# Substitutions in a minibinder against a GntR family regulator

The target was a DNA-binding GntR family transcriptional regulator from Nocardiopsis.

Target sequence, possibly a single domain: MLQTRPSPAFGLRTYRKHPHTTDLAIHPGTQGLTVTQESAVDSVAHALDLEVGAPVIARTGVYWRANTPVQSLRTYFPTGVRRLGEPSRVTEEATVRLATPREQAELDLGALSPVMALRRIAYATTGRPVELTVCVLVPGYAAVYQLDV

Starting minibinder: MNVKKIVLSLAKSGLSDEKMVKKADKIAKKMTPEDLKEMMSYIFKLSEKVKDPKMKKRLNLLANKVSKQFIKKKEEEIKKKQ

Predicted structure:
Amino acid sequence: MLQTRPSPAFGLRTYRKHPHTTDLAIHPGTQGLTVTQESAVDSVAHALDLEVGAPVIARTGVYWRANTPVQSLRTYFPTGVRRLGEPSRVTEEATVRLATPREQAELDLGALSPVMALRRIAYATTGRPVELTVCVLVPGYAAVYQLDV
Amino acid sequence: MNVKKIVLSLAKSGLSDEKMVKKADKIAKKMTPEDLKEMMSYIFKLSEKVKDPKMKKRLNLLANKVSKQFIKKKEEEIKKKQ
């Protein structure tokens, strides 16, 4: 039971010469993987410097711990981008908001459930955005960043 | 009800990956969300013990189908409340 634990770390973000180790690799616990081609809505288009409606590849996964889903992941890529090498820059924004109906289903949450949304954009060495990732964490988990200073 | 036997039967069947997933889909449609959660837990337990890459892949495909079915059932529950 997870009743009295401090917030467990979601995991370290790797930002080194191999920042795409990925998770994006499907962690053994990441399930519900779906890969689709979608038309970029406003938020996705702006993040990736595309026209609204431009085609993108969307990759969705849900991370489970035992019998409980704890994180959803949506990643978007422009369809015309060929180089998926090491990014030169990554930005990430954390916000707290209510779970959407889709997130409620994915994460087994009720209405009015708060979540932490992490919005990450990776940029190629050309400065072009090549990956948008939205991670959504259930209550009780934290995103942990370890930085060398 | 015996989610452990169901998982083992599907994973160790002689079916191709594709046919196994189709059979899993039919079975999962009849299960409750609680049963699917239990099934997911057992799949992860097996995946931790298994070393064979082919069997790990089969367990991952099974988990993907179970998770998708869980999400569908939860979406239906949310729609009924609206």

All structures and binding effects here are computed estimates that only experiments could confirm.

## Phe70 to Tyr and Lys74 to Tyr

Putting tyrosine in place of both Phe70 and Lys74 in the starting binder, the initial parent, was computed to be strongly unfavorable. Phe70 had rested against target Trp64 and Asp108, while Lys74 met target Ala105 and formed a salt bridge with Asp108. The variant had no reliable pose, perhaps because of the lost charge pair or the added hydroxyl at position 70.

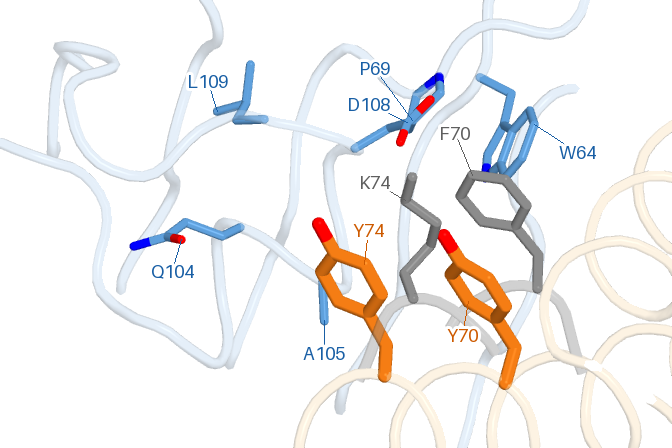
Binder Phe70 to Tyr and Lys74 to Tyr, with old side chains gray, new ones orange and target residues, including Trp64 and Asp108, blue. In every panel, a dashed line is a polar contact in that particular model; the discussion ignores those that don't recur across predictions.

## Ala63 to Thr and Phe70 to His

The predicted effect of Ala63 to Thr with Phe70 to His was strongly negative. Ala63 had sat against target Gln31, and the variant could not be placed with confidence. Histidine may be too polar beside target Trp64, although the branched threonine could also be responsible.

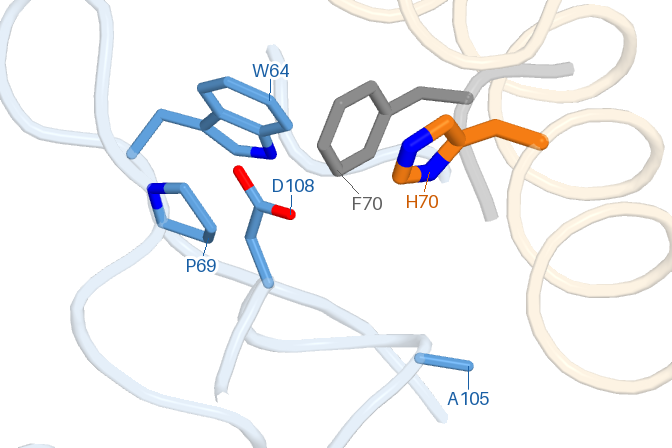
Binder Phe70 to His near target Trp64 and Asp108.

## Ile78 to Leu

Ile78 to Leu was computed to be neutral and was not kept. Both isomers lay against target Gln104 and Ala105, suggesting that branching matters little here. New contacts from binder Phe44 to target Arg65 and binder Lys68 to target Leu33 brought no net gain.

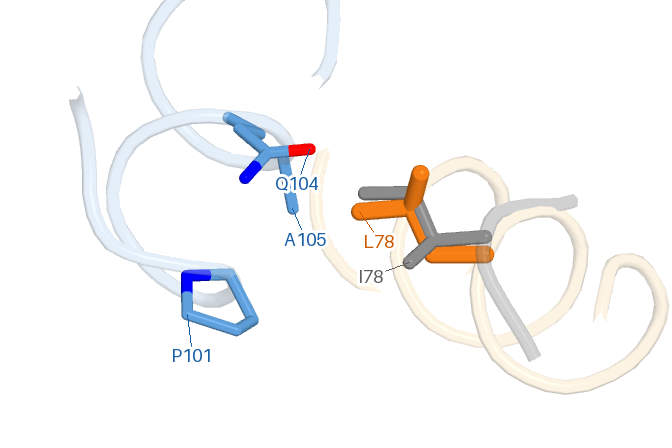
Binder Ile78 to Leu beside target Pro101, Gln104 and Ala105.

## Ser67 to Leu and Phe70 to Leu

Changing both Ser67 and Phe70 to leucine had a large negative predicted effect. Binder Ser67 had hydrogen-bonded to target Trp64, and no convincing complex remained. A leucine side chain offers neither a hydrogen bond nor an aromatic face, so both substitutions may have loosened the fit around this tryptophan.

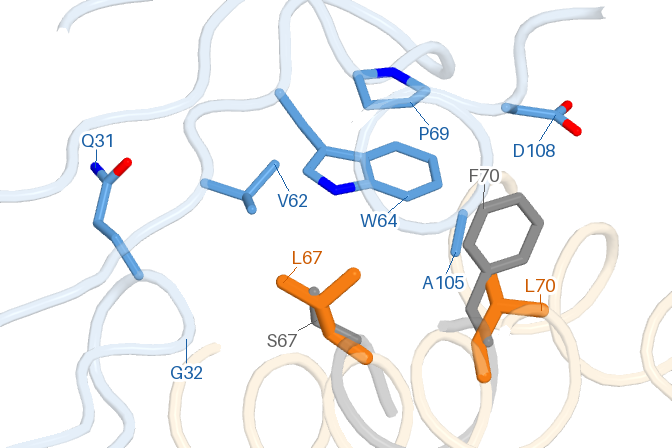
Binder Ser67 to Leu and Phe70 to Leu around target Val62, Trp64 and Asp108.

## Lys37 to Glu and Ser67 to Asp

Lys37 to Glu with Ser67 to Asp was computed to be highly unfavorable. Lys37 had lain along target Trp64 and Asn67 and paired with target Asp108. The variant's placement was uncertain, but glutamate would be expected to repel Asp108, and aspartate may be costly to bury beside Trp64.

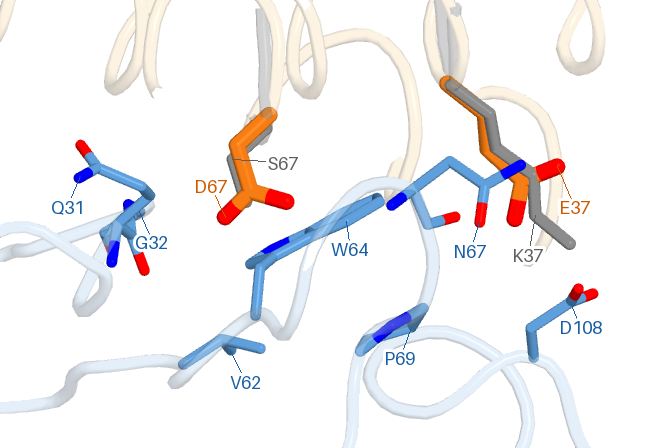
Binder Lys37 to Glu and Ser67 to Asp, overlaid on the parent's pose, with target Trp64, Asn67 and Asp108.

## Asn64 to Tyr and Lys68 to Asn

For Asn64 to Tyr with Lys68 to Asn, the predicted effect was strongly negative. Binder Asn64 had hydrogen-bonded to the backbone of target Gly32, while Lys68 only grazed target Leu33 and Thr34. No dependable pose emerged, possibly because a bulky ring fits poorly so near the target backbone.

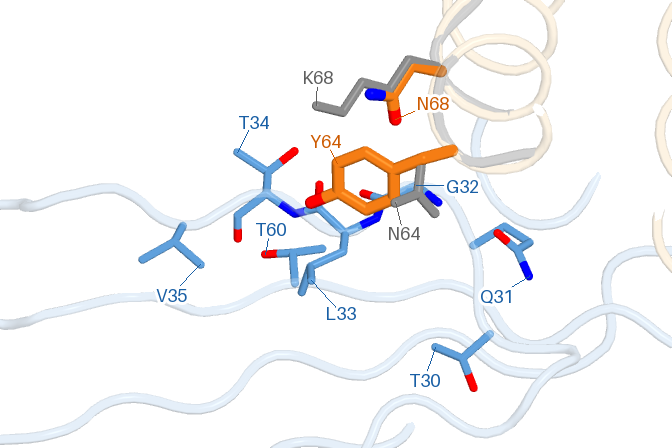
Binder Asn64 to Tyr and Lys68 to Asn, overlaid on the parent's pose, with target Gly32, Leu33 and Thr34.

## Ala63 to Gly and Glu75 to Gln

Combining Ala63 to Gly with Glu75 to Gln was computed to be very unfavorable. The original residues had touched target Gln31 and Ala105, respectively, and the variant lacked a clear binding mode. Glycine may have destabilized the binder's fourth helix, or the glutamate's charge may have mattered.

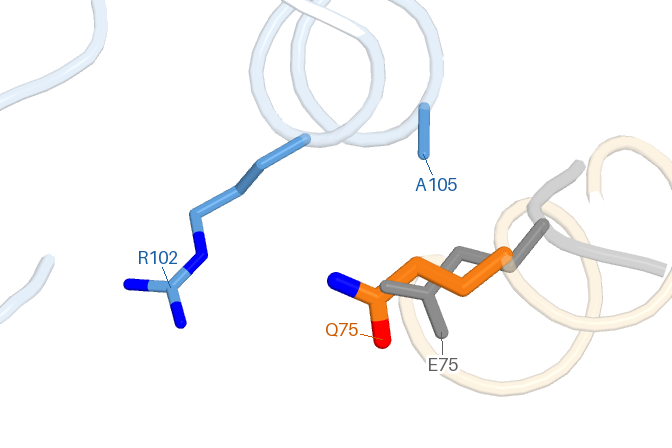
Binder Glu75 to Gln near target Arg102 and Ala105.

## Asn60 to His and Phe70 to Tyr

Asn60 to His with Phe70 to Tyr had a large negative predicted effect and gave no trustworthy pose. Asn60 had merely brushed target Pro28, Thr30 and Gln31. Suspicion therefore fell on the tyrosine hydroxyl near target Trp64 and Asp108, though position 70 was not changed alone.

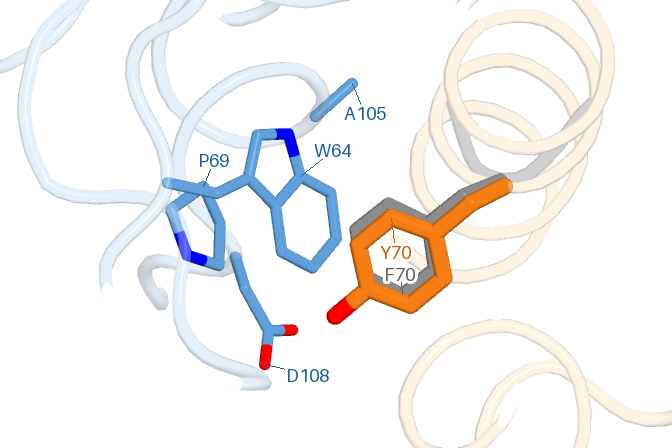
Binder Phe70 to Tyr, overlaid on the parent's pose, with target Trp64 and Asp108.

## Ser67 to Tyr

On its own, Ser67 to Tyr was computed to be strongly unfavorable. The binder no longer docked convincingly. Tyrosine retains a hydroxyl but carries it on a long ring, which probably could not fit where serine had hydrogen-bonded to target Trp64.

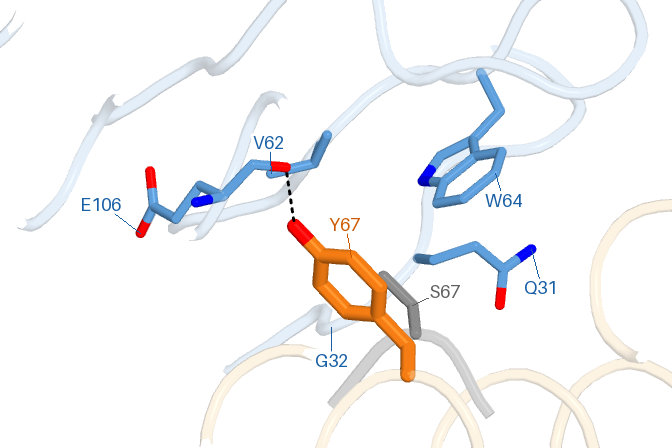
Binder Ser67 to Tyr among target Gly32, Val62 and Trp64.

## Ser41 to Asp and Ala63 to Phe

The predicted effect of Ser41 to Asp with Ala63 to Phe was sharply negative. The binder adopted a different pose, in which position 63 met target Ile26, His27 and Pro28 instead of Gln31. Ser41 had touched target Asn67, but Asp41 found no lasting partner. The large ring may have displaced the binder from a better arrangement.

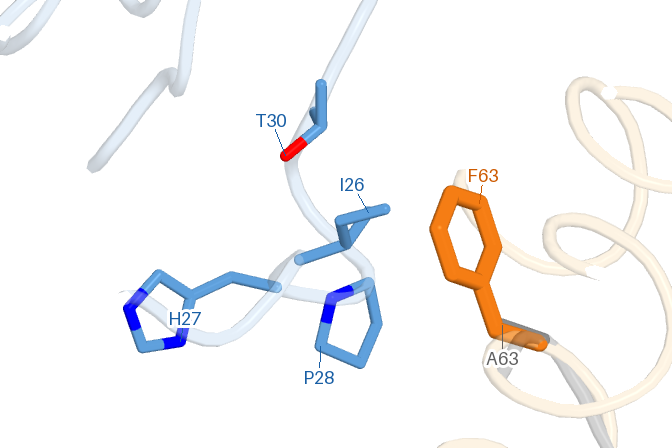
Binder Ala63 to Phe, with the parent overlaid on the variant's pose, near target Ile26, His27 and Pro28.

## Asn60 to Leu

Asn60 to Leu was computed to be unfavorable. Of the light contacts with target Pro28, Thr30 and Gln31, only the last survived. A bulky hydrophobic side chain seemed ill suited to the edge of this fairly polar loop.

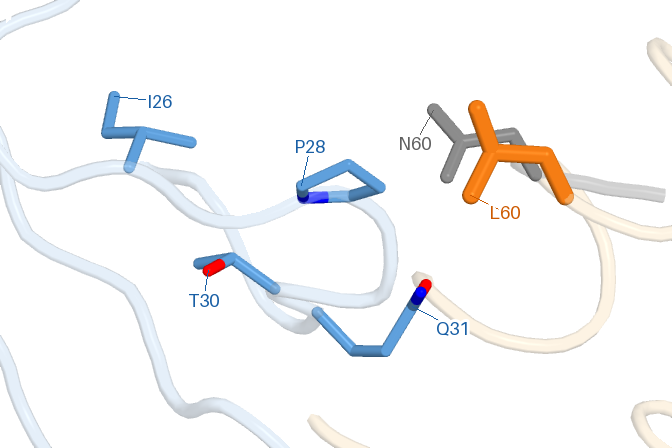
Binder Asn60 to Leu beside target Pro28, Thr30 and Gln31.

## Ser41 to Thr

Ser41 to Thr made essentially no predicted difference, so the parent stayed. Serine had rested on target Asn67, whereas threonine only skimmed it and neighboring Ala66, suggesting that close contact here contributed little.

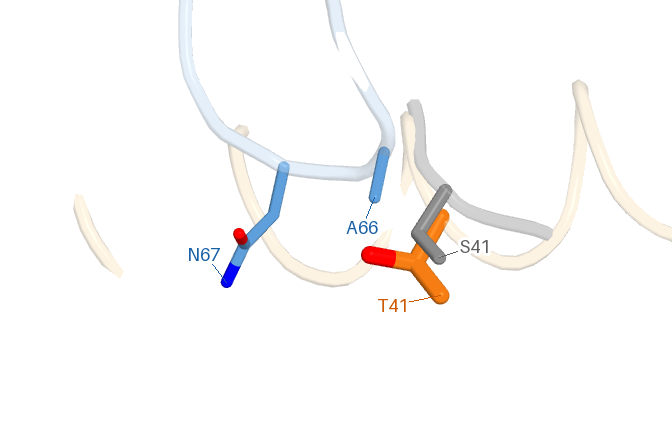
Binder Ser41 to Thr beside target Ala66 and Asn67.

## Lys68 to Tyr

A strongly negative effect was predicted for Lys68 to Tyr. The faint contacts with target Leu33 and Thr34 disappeared, while binder Asn64 gained a hydrogen bond to the Leu33 backbone. These small changes did not explain so large a loss.

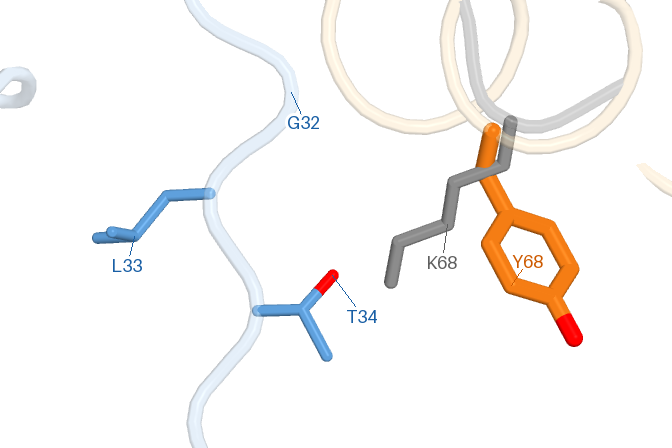
Binder Lys68 to Tyr near target Gly32, Leu33 and Thr34.

## Phe44 to Asn and Asn60 to Ala

Phe44 to Asn with Asn60 to Ala was computed to be favorable, and this variant became the parent. Phe44, in the binder's third helix, had leaned on target Trp64 and Ala66; asparagine instead hydrogen-bonded to the Ala66 backbone. Ala60 kept glancing contacts with target Pro28 and Gln31 but lost Thr30. Loops often leave backbone groups free to pair with an amide, and alanine favors helices, so either substitution could have helped.

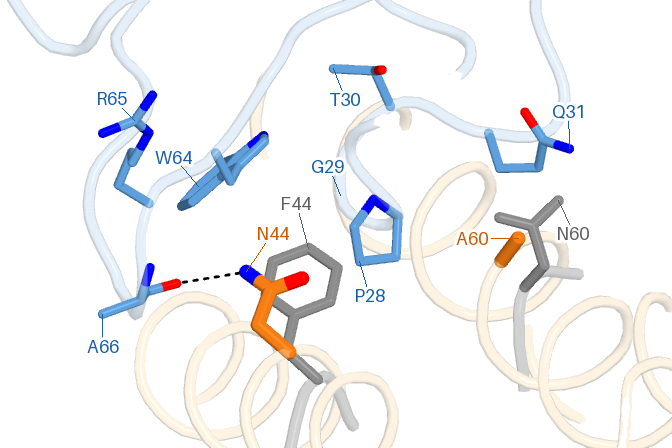
Binder Phe44 to Asn and Asn60 to Ala with target Pro28, Gln31, Trp64 and Ala66.

## Lys37 to Leu and Ile78 to Leu

Against the new parent, Lys37 to Leu with Ile78 to Leu had a strongly negative predicted effect, and the pose became unreliable. Leu78 had earlier been tolerated against target Gln104 and Ala105. The likelier cause was therefore the removal of Lys37, since leucine might still cover target Trp64 but cannot form a salt bridge with target Asp108.

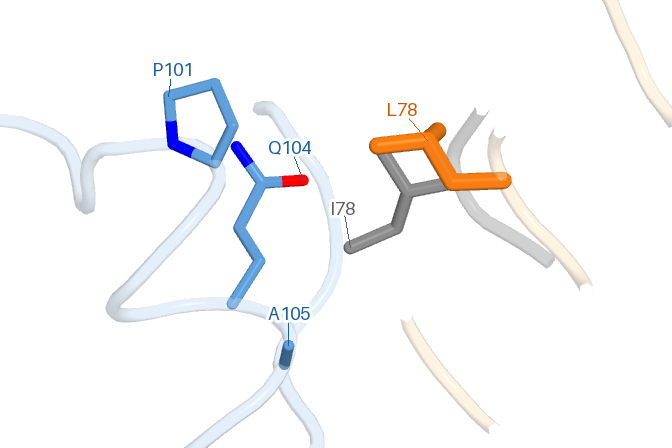
Binder Ile78 to Leu, overlaid on the parent's pose, with target Gln104 and Ala105.

## Ser41 to Gly and Leu62 to Ile

Ser41 to Gly with Leu62 to Ile was computed to be neutral and was not carried forward. Serine's contact with target Asn67 gave way to a light touch on Ala66 and Asn67, and position 62 stayed off the interface. Binder Lys37 now reached target Asn67 and binder Lys68 hydrogen-bonded to target Thr34, perhaps compensating.

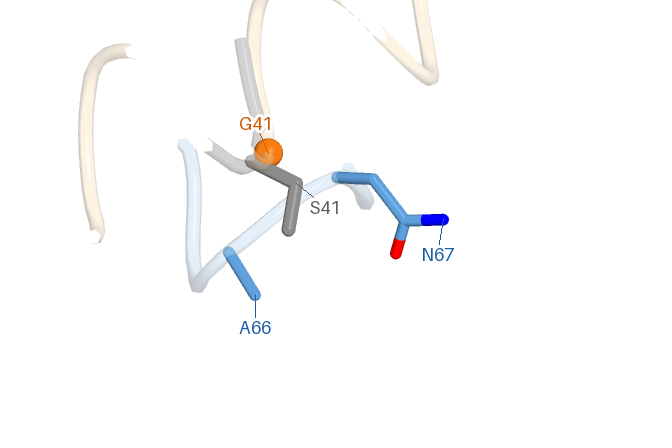
Binder Ser41 to Gly beside target Ala66 and Asn67.

## Lys68 to Arg

The predicted effect of Lys68 to Arg was strongly negative. Arginine kept the charge and lay against target Thr34, which lysine had scarcely reached, so the contacts offered no explanation.

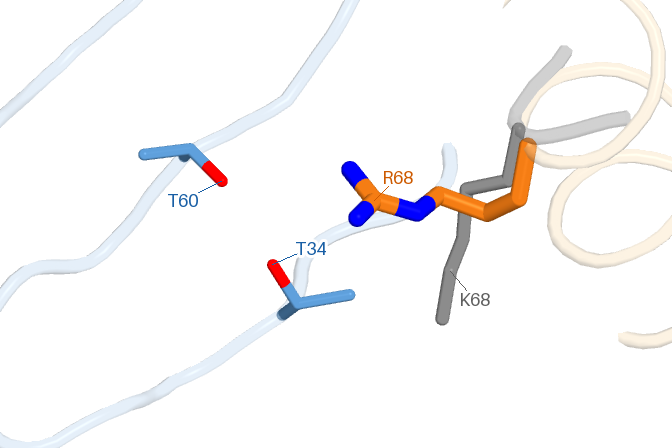
Binder Lys68 to Arg near target Thr34 and Thr60.

## Ile71 to Thr

Ile71 to Thr was computed to be favorable and was kept. Threonine preserved the contacts with target Ala105 and Glu106 and added target Arg102. A smaller, polar side chain probably suited this charged helical surface better than isoleucine did.

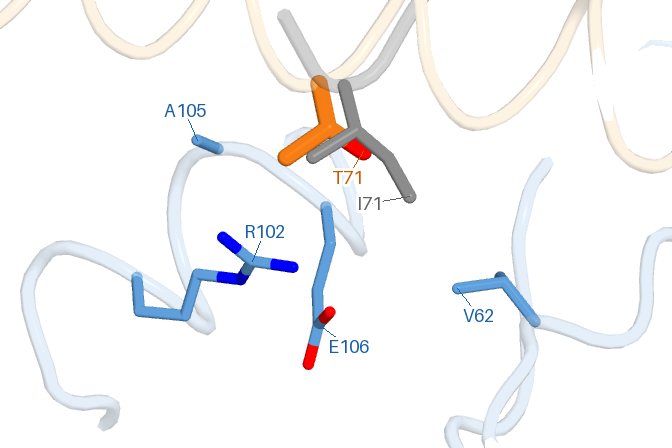
Binder Ile71 to Thr among target Arg102, Ala105 and Glu106.

## The design with Phe44 to Asn, Asn60 to Ala and Ile71 to Thr

The best design carried these three substitutions, and their combined predicted effect relative to the start was strongly positive.

Final sequence: MNVKKIVLSLAKSGLSDEKMVKKADKIAKKMTPEDLKEMMSYINKLSEKVKDPKMKKRLALLANKVSKQFTKKKEEEIKKKQ

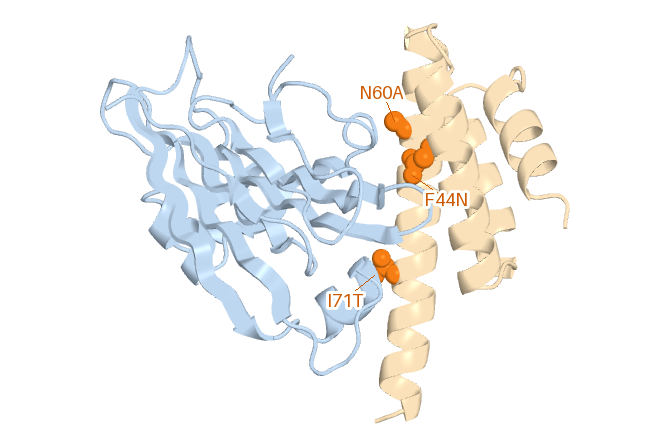
The final complex, with the target pale blue, the binder pale orange and side chains that differ from the start as orange spheres.

## What the predictions favored

The modelled interface centered on target Trp64 and Asp108. Binder Lys37, Met40, Ser67 and Phe70 surrounded the tryptophan, while Lys37 and Lys74 formed salt bridges with the aspartate. The predictions favored positive charges at 37 and 74, a small hydrogen-bonding residue at 67 and phenylalanine at 70, although only Ser67 among these was changed alone.

Around that core, they favored polar side chains. Binder Asn44 bonded to the backbone of target Ala66, and binder Asn64 ended up bonded to target Thr34. Along the target helix, binder Thr71 met Arg102 and Glu106, binder Glu75 paired with Arg102, and an aliphatic residue at binder position 78 covered Gln104 and Ala105. Binder position 41 tolerated small neutral residues, while 68 did best as lysine. The predictions argued against removing the lysines facing target Asp108, and against bulky substitutions at binder positions 60 and 67, and possibly 63 and 64.